# Fitting a minibinder to a helix of an ankyrin repeat protein

The target is an ankyrin repeat domain-containing protein from Campylobacterales, possibly just one domain of it: MTQAIGNNYHNSHILEMAKEKLLLEEFLVKQSNLNERDSYGRNILYWAIKNRSQHNIKLLLKYNVDLMVENDLHALFHTISSNDADTFILLLNSNMTNINMRNKESQTLLMKAIEVESIEMVRHLINHGADLFSVDDNGNSPIDYAKKCKNINVFELVHYRILFEKIQTKKSA

The starting design is a 66-residue minibinder: MSMKRLYIATEEDLQEYVTVLAREILAELGNEDNYRNVDEDELEAKVEARLDELEEKGGNVVEIPA

In silico complex, binder last:
């Protein structure tokens, strides 16, 4: 059920600021609205990423905003879905404890990055040790995702790295 | 054709050579339009054979397309 029109303005005050304005650090020190969520459960970081507000994103991260930006949606997966490689890399470097985290559909970050065909995110994940051989709940691995890509460069990046890793594993045994 | 020498000193150099070998072998196997339907076990085995051959000759320098 959607909220009444007359209540939108009041319930989303900081969320509206995050969409349209630079946040001021003094406003966040008060922390009065940092935990606010809209009627769909989306927090201020969700909207800062959606709007590509790099200043706001960095400031929110400094003040430990909740990285679960919607029910069952981690900010890292949100940046992949938004095709925002700069924010993805920023988040991954600043607070990542599990590069192999999974979303609700059992996809890893790497599988999702391949699915959206982001060469930059895929290369970053591979270079930082993302698991090349895990499978989702349907048995699909990163190579299975790569075979569906329209962009041959994404497919080749994944394919040749997996091939190399298989060969290196055999030789070091 | 334009060739260059690759000196294989690091894992990165070896990965570059494996990429070259895989492309060559896929071209030899490729009666199909793209690499997506290749027999992965056959590709892997052929790349391994080429690397084993290089190792047996004591090679650490190869020629690759420039």

The site lies near the target's C-terminus, mostly along a helix bearing F155, Y160, L163, F164 and I167 among charged and polar neighbours. The binder meets it with two helices and the loop between them. Below, residues numbered above 100 are the target's, and all others are the binder's.

All structures and binding effects here come from computation, not measurement. Each round mutates the working design, the best so far, and is compared with it.

## Helix 1, the loop and helix 2

What does L26->I do? L26, on the binder's first helix, rests against the target's Y160. Computed binding goes up, and I26 enters the working design. Isoleucine touches the same ring, so the contacts don't explain the gain, though its different branching may fit a little better.

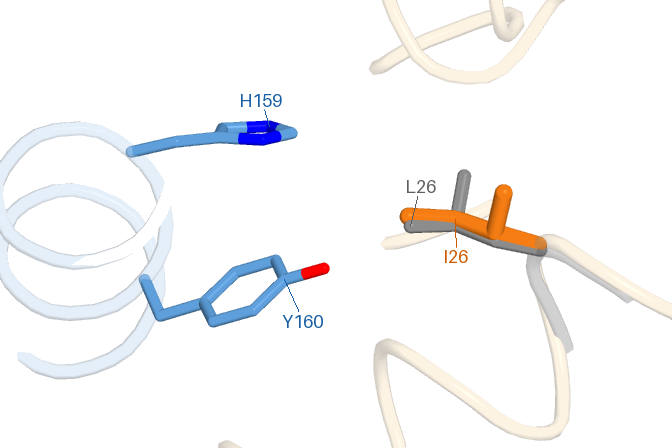
L26->I beside the target's H159 and Y160, with the old side chain in gray, the new one in orange and target residues in blue. Throughout, dashed lines are the polar contacts of just the one model drawn; only those that persist from model to model count as bonds in the text.

How does the loop take R36->E? R36 lies against F155 and hydrogen-bonds to the backbone of A146, K147 and C149. Predicted binding is weaker, so arginine stays. Glutamate only grazes K147. The likely reason is that arginine can donate hydrogen bonds to backbone carbonyls, while the shorter, negative glutamate cannot.

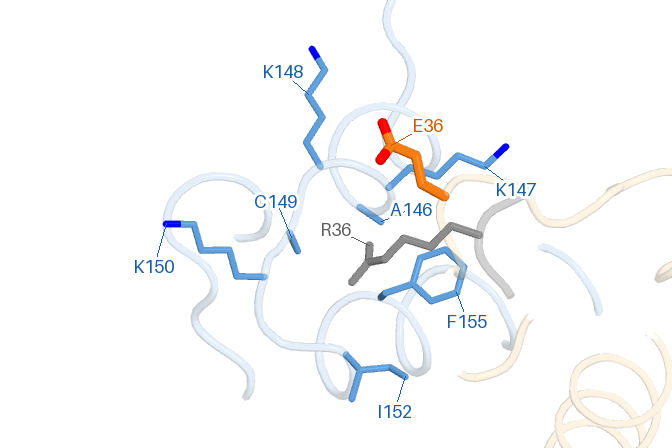
R36->E with the target's A146 through K150, I152 and F155.

What happens with E40->A and E55->R together on helix 2? E40 leans on H159 and hydrogen-bonds to it, while E55 has no consistent partner in the working design. Computed binding drops steeply, and both mutations are discarded. The binder can no longer be placed reliably on the target. Alanine cannot make the hydrogen bond, and arginine adds positive charge facing a lysine-rich stretch, but either or both could be responsible.

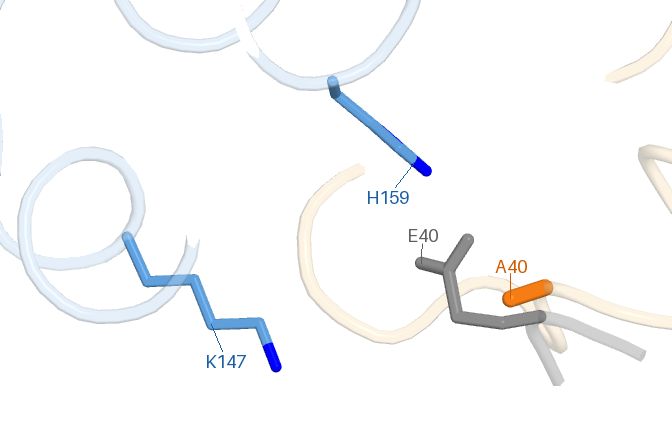
E40->A with the target's K147 and H159.

## Along the target's helix

Where does Q15->F lead? On helix 1, Q15 sits against R161 and F164. Predicted binding is stronger, and F15 is carried forward. Phenylalanine keeps both neighbours and also reaches Y160. Elsewhere, E12 gains a salt bridge with R161, and V18 loses touch with L163. A large, flat ring probably fills the space between the target's aromatics better than glutamine does.

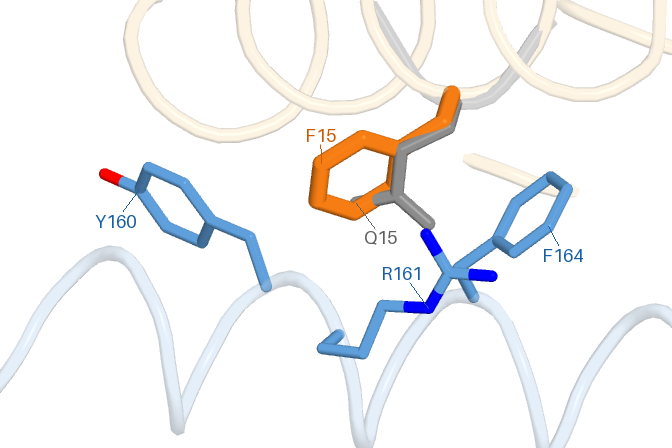
Q15->F among the target's Y160, R161 and F164.

And F15->Y combined with E44->K? F15 contacts Y160, R161 and F164, while E44, on helix 2, touches L163 and K166 and forms a salt bridge with K170. Computed binding holds about level, and neither is adopted. Tyrosine keeps the ring's contacts. K44 retains L163 and K166 and adds I167, but puts a positive charge near K170. E11 also gains a hydrogen bond to Q168, and I26 leaves Y160. Both mutations may be harmless, or their effects may cancel.

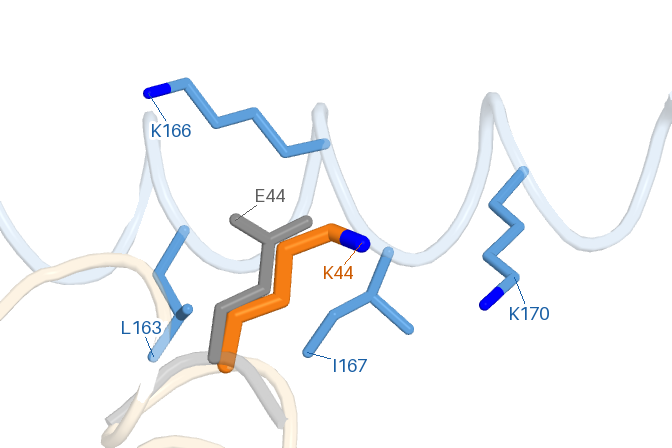
E44->K near the target's L163, K166, I167 and K170.

Does E40->D make a difference? E40 both rests on H159 and hydrogen-bonds to it. Predicted binding is essentially unchanged, so E40 remains. The shorter aspartate gives up the close packing but keeps the hydrogen bond, which suggests that the packing adds little.

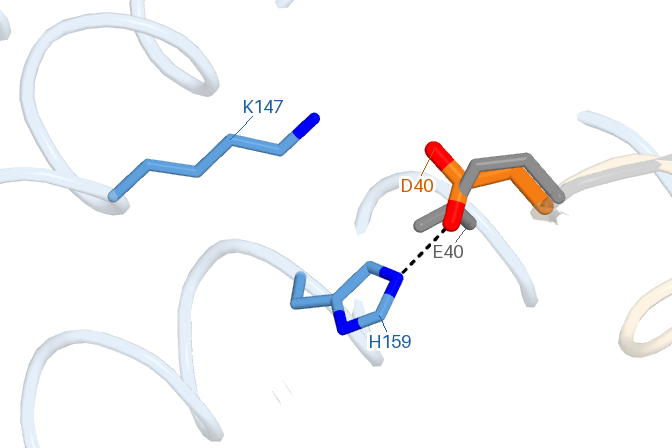
E40->D with the target's K147 and H159.

## Around the target's F164

What comes of E11->A with L14->V? Both original residues sit on helix 1 and press against F164. Computed binding hardly moves, and the pair is set aside. A11 just brushes the ring, V14 still lies against it, and V18 regains L163. A smaller hydrophobic residue seems sufficient at position 14, at least in this pairing.

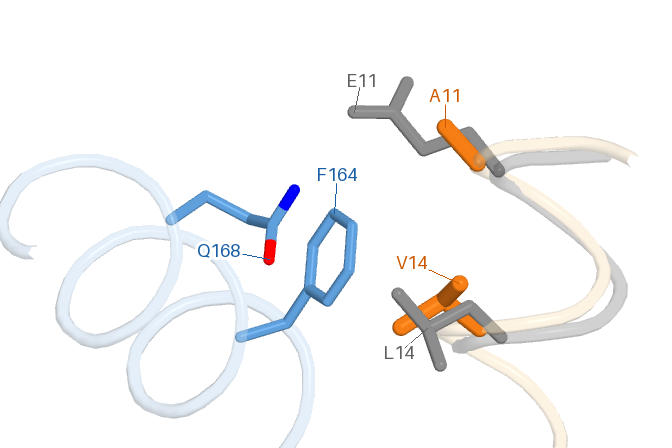
L14->V and E11->A beside the target's F164 and Q168.

How about L14->M? Leucine's partner here is F164. The swap leaves predicted binding about where it was, and leucine stays. Methionine covers the same ring, so the exact shape of the nonpolar side chain appears to matter little.

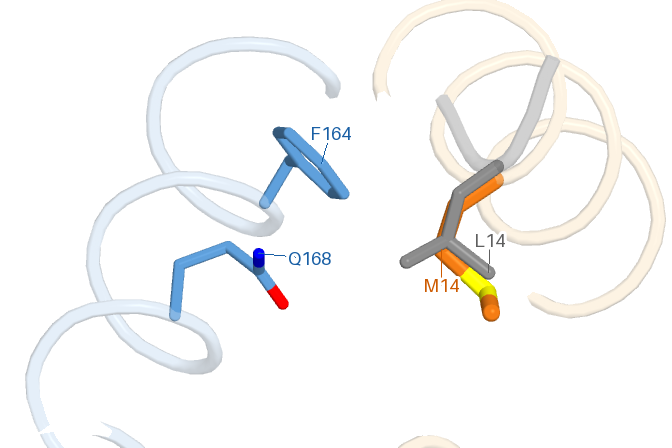
L14->M next to the target's F164 and Q168.

What does E11->A do alone? E11 lies along F164. There is no real change in computed binding, and the working design keeps its glutamate. Alanine makes only glancing contact with the ring, implying that E11's contact contributes little.

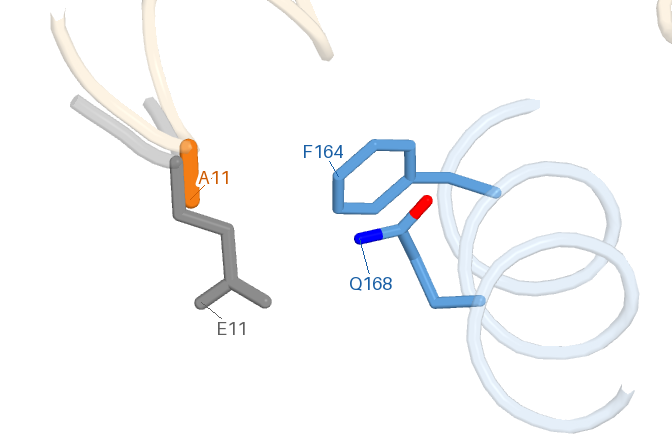
E11->A near the target's F164 and Q168.

What about L14->D? This again replaces the leucine resting on F164. Predicted binding is far weaker, and the mutation is dropped. The prediction yields no dependable arrangement of the complex. Leucine, valine and methionine all offer the ring a greasy surface, whereas aspartate would have to bury a charge against it, which is the likely problem.

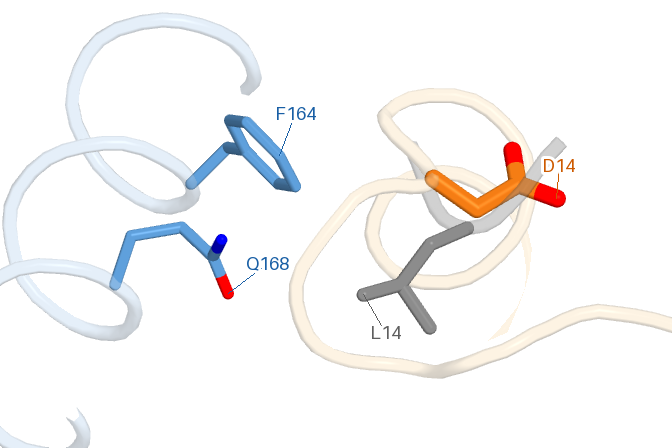
L14->D with the target's F164 and Q168.

How does F15->T fare? F15 spans Y160, R161 and F164. Computed binding goes down sharply, so phenylalanine is retained. Threonine loses Y160 and only skims the other two. The E12 salt bridge to R161 and the I26 contact with Y160 also disappear, although L51 picks up I167. Threonine is probably too short for a space that glutamine partly fills and an aromatic ring fills better.

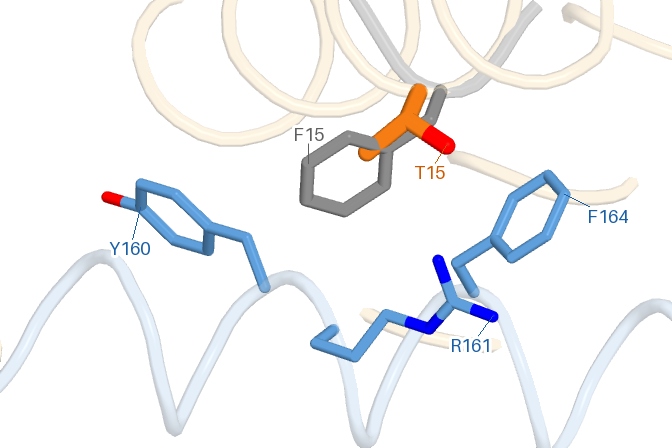
F15->T facing the target's Y160, R161 and F164.

## The charged and polar contacts

What follows from R23->H? R23, on helix 1, forms a salt bridge with E156 and lies against Y160. Predicted binding stays much the same, and R23 stays too. Histidine loses the salt bridge but keeps the contact with Y160 and adds a hydrogen bond to it. Perhaps that compensates, or perhaps the salt bridge is worth little.

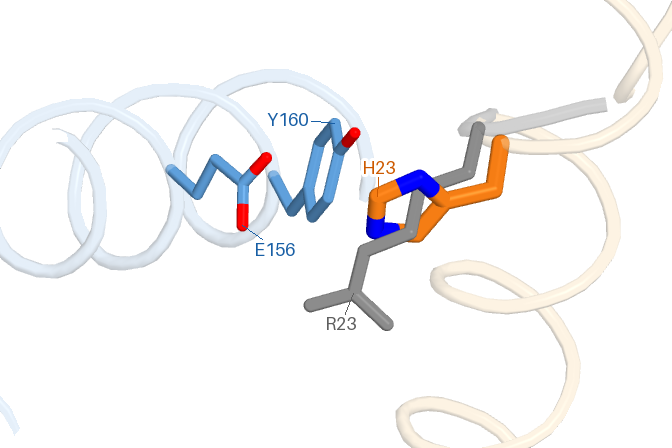
R23->H with the target's E156 and Y160.

What is the effect of E40->Q? The glutamate hydrogen-bonds to H159 and sits against it. Computed binding shows no clear shift, so the mutation is not kept. Glutamine preserves both interactions without a charge. Together with the aspartate result, this suggests that H159 accepts various hydrogen-bonding partners and does not need an acid.

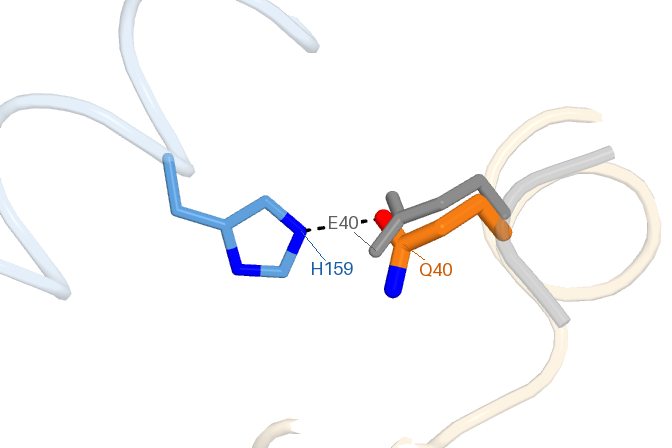
E40->Q beside the target's H159.

And E44->M? E44 touches L163 and K166 and pairs with the charge of K170. Predicted binding comes out about even, leaving E44 in place. Methionine lies across L163, K166, I167 and K170, and E48 now nestles against K170 as well. Extra nonpolar contact may offset the lost salt bridge. With the lysine variant in mind, side-chain length seems more relevant here than charge.

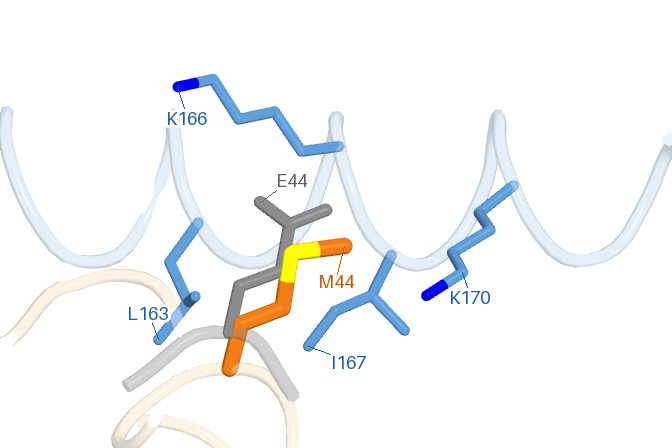
E44->M among the target's L163, K166, I167 and K170.

## The faces of the two helices

What do A22->P and E48->K do together? A22, on helix 1, sits against Y160, and E48, on helix 2, touches I167 and forms a salt bridge with K170. Computed binding falls a long way, and neither goes forward. No trustworthy bound structure emerges. Proline tends to disrupt a helix, and lysine could turn attraction to K170 into repulsion, but this round cannot separate the two.

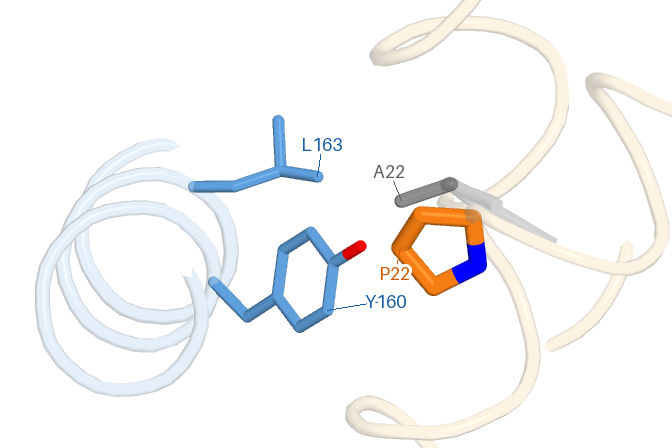
A22->P with the target's Y160 and L163.

How does R23->H behave alongside V47->W? R23 engages E156 and Y160, while V47, on helix 2, rests on I167. The pair makes predicted binding much weaker and is discarded. The binder's position becomes uncertain. Since R23->H alone changes little, suspicion falls on tryptophan, which is probably too bulky for valine's place, though a joint effect remains possible.

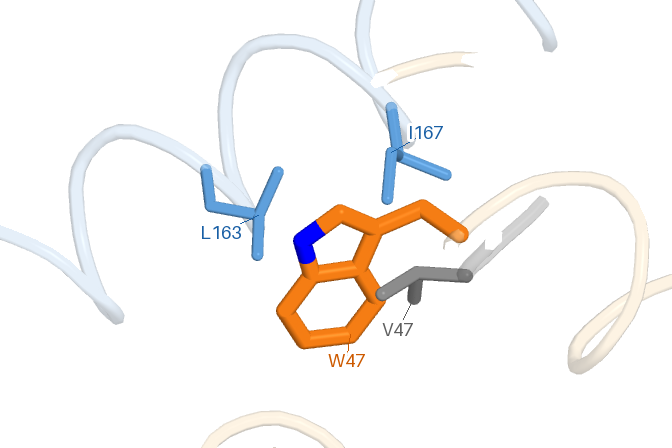
V47->W near the target's L163 and I167, with the variant laid onto the earlier design's pose.

What about T19->S with N31->Y? T19, on helix 1, contacts Y160, and N31, in the loop, has no regular target partner. Computed binding goes up, and both join the working design. S19 still touches Y160, Y31 makes no lasting contact with the target, and I26 moves off Y160. These contacts don't account for the gain, and neither mutation can be credited alone.

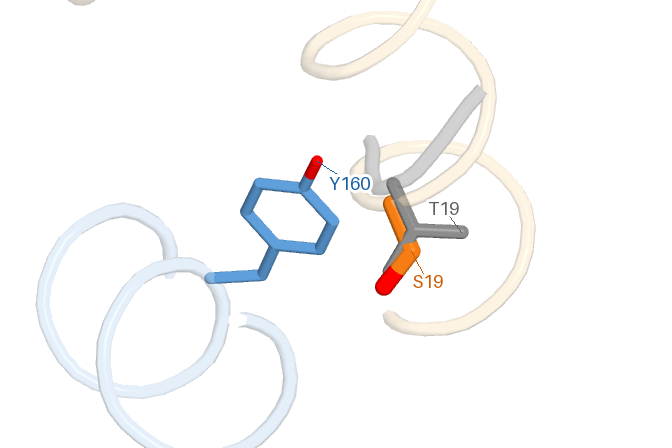
T19->S against the target's Y160.

What does E40->D do in this updated design? E40 still rests on H159 and hydrogen-bonds to it. Once more, predicted binding is about the same, and glutamate is kept. Aspartate retains only the hydrogen bond, which again appears to be enough.

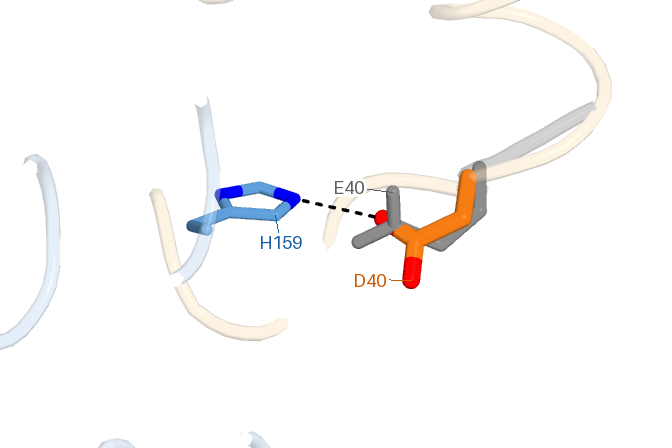
E40->D next to the target's H159.

## The whole interface

The best design carries Q15->F, T19->S, L26->I and N31->Y: MSMKRLYIATEEDLFEYVSVLAREIIAELGYEDNYRNVDEDELEAKVEARLDELEEKGGNVVEIPA

Its predicted binding is far stronger than the starting design's, and its interface is modelled with confidence.

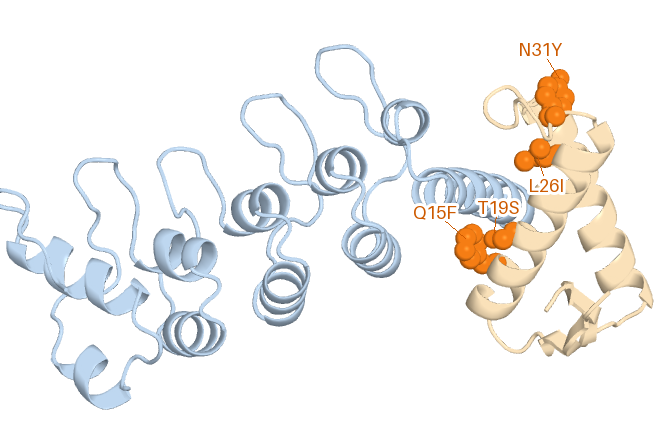
The final complex, with the target in pale blue, the binder in pale orange and the side chains that differ from the start as orange spheres.

The predictions favor a binder that covers the target's Y160 and F164 with helix 1. Position 15 does best with an aromatic ring, which in the final design touches L157, Y160, R161 and F164. Position 14 needs a hydrophobic side chain, with some freedom of shape. V18 adds to the cover on F164, and the small S19 and A22 sit against Y160. Isoleucine is preferred to leucine at 26, although it no longer touches Y160 in the final design.

In the loop, the predictions favor arginine at 36 for its hydrogen bonds to the target's backbone, with Y35 alongside on I152 and F155. On helix 2, glutamate, aspartate or glutamine at 40 can partner H159, while L43 and the compact V47 cover L163 and I167. Salt bridges line the edges: E12 with R161, R23 with E156, E44 and E48 with K170, and D52 and E55 with K171. Those at 23 and 44 can be traded for other contacts, and the rest are not tested individually.

The clearest things to avoid are aspartate at 14, a short side chain such as threonine at 15, glutamate at 36 and, probably, a bulky residue at 47. The predictions also disfavor proline at 22 with lysine at 48, and alanine at 40 with arginine at 55, though these are known only as pairs.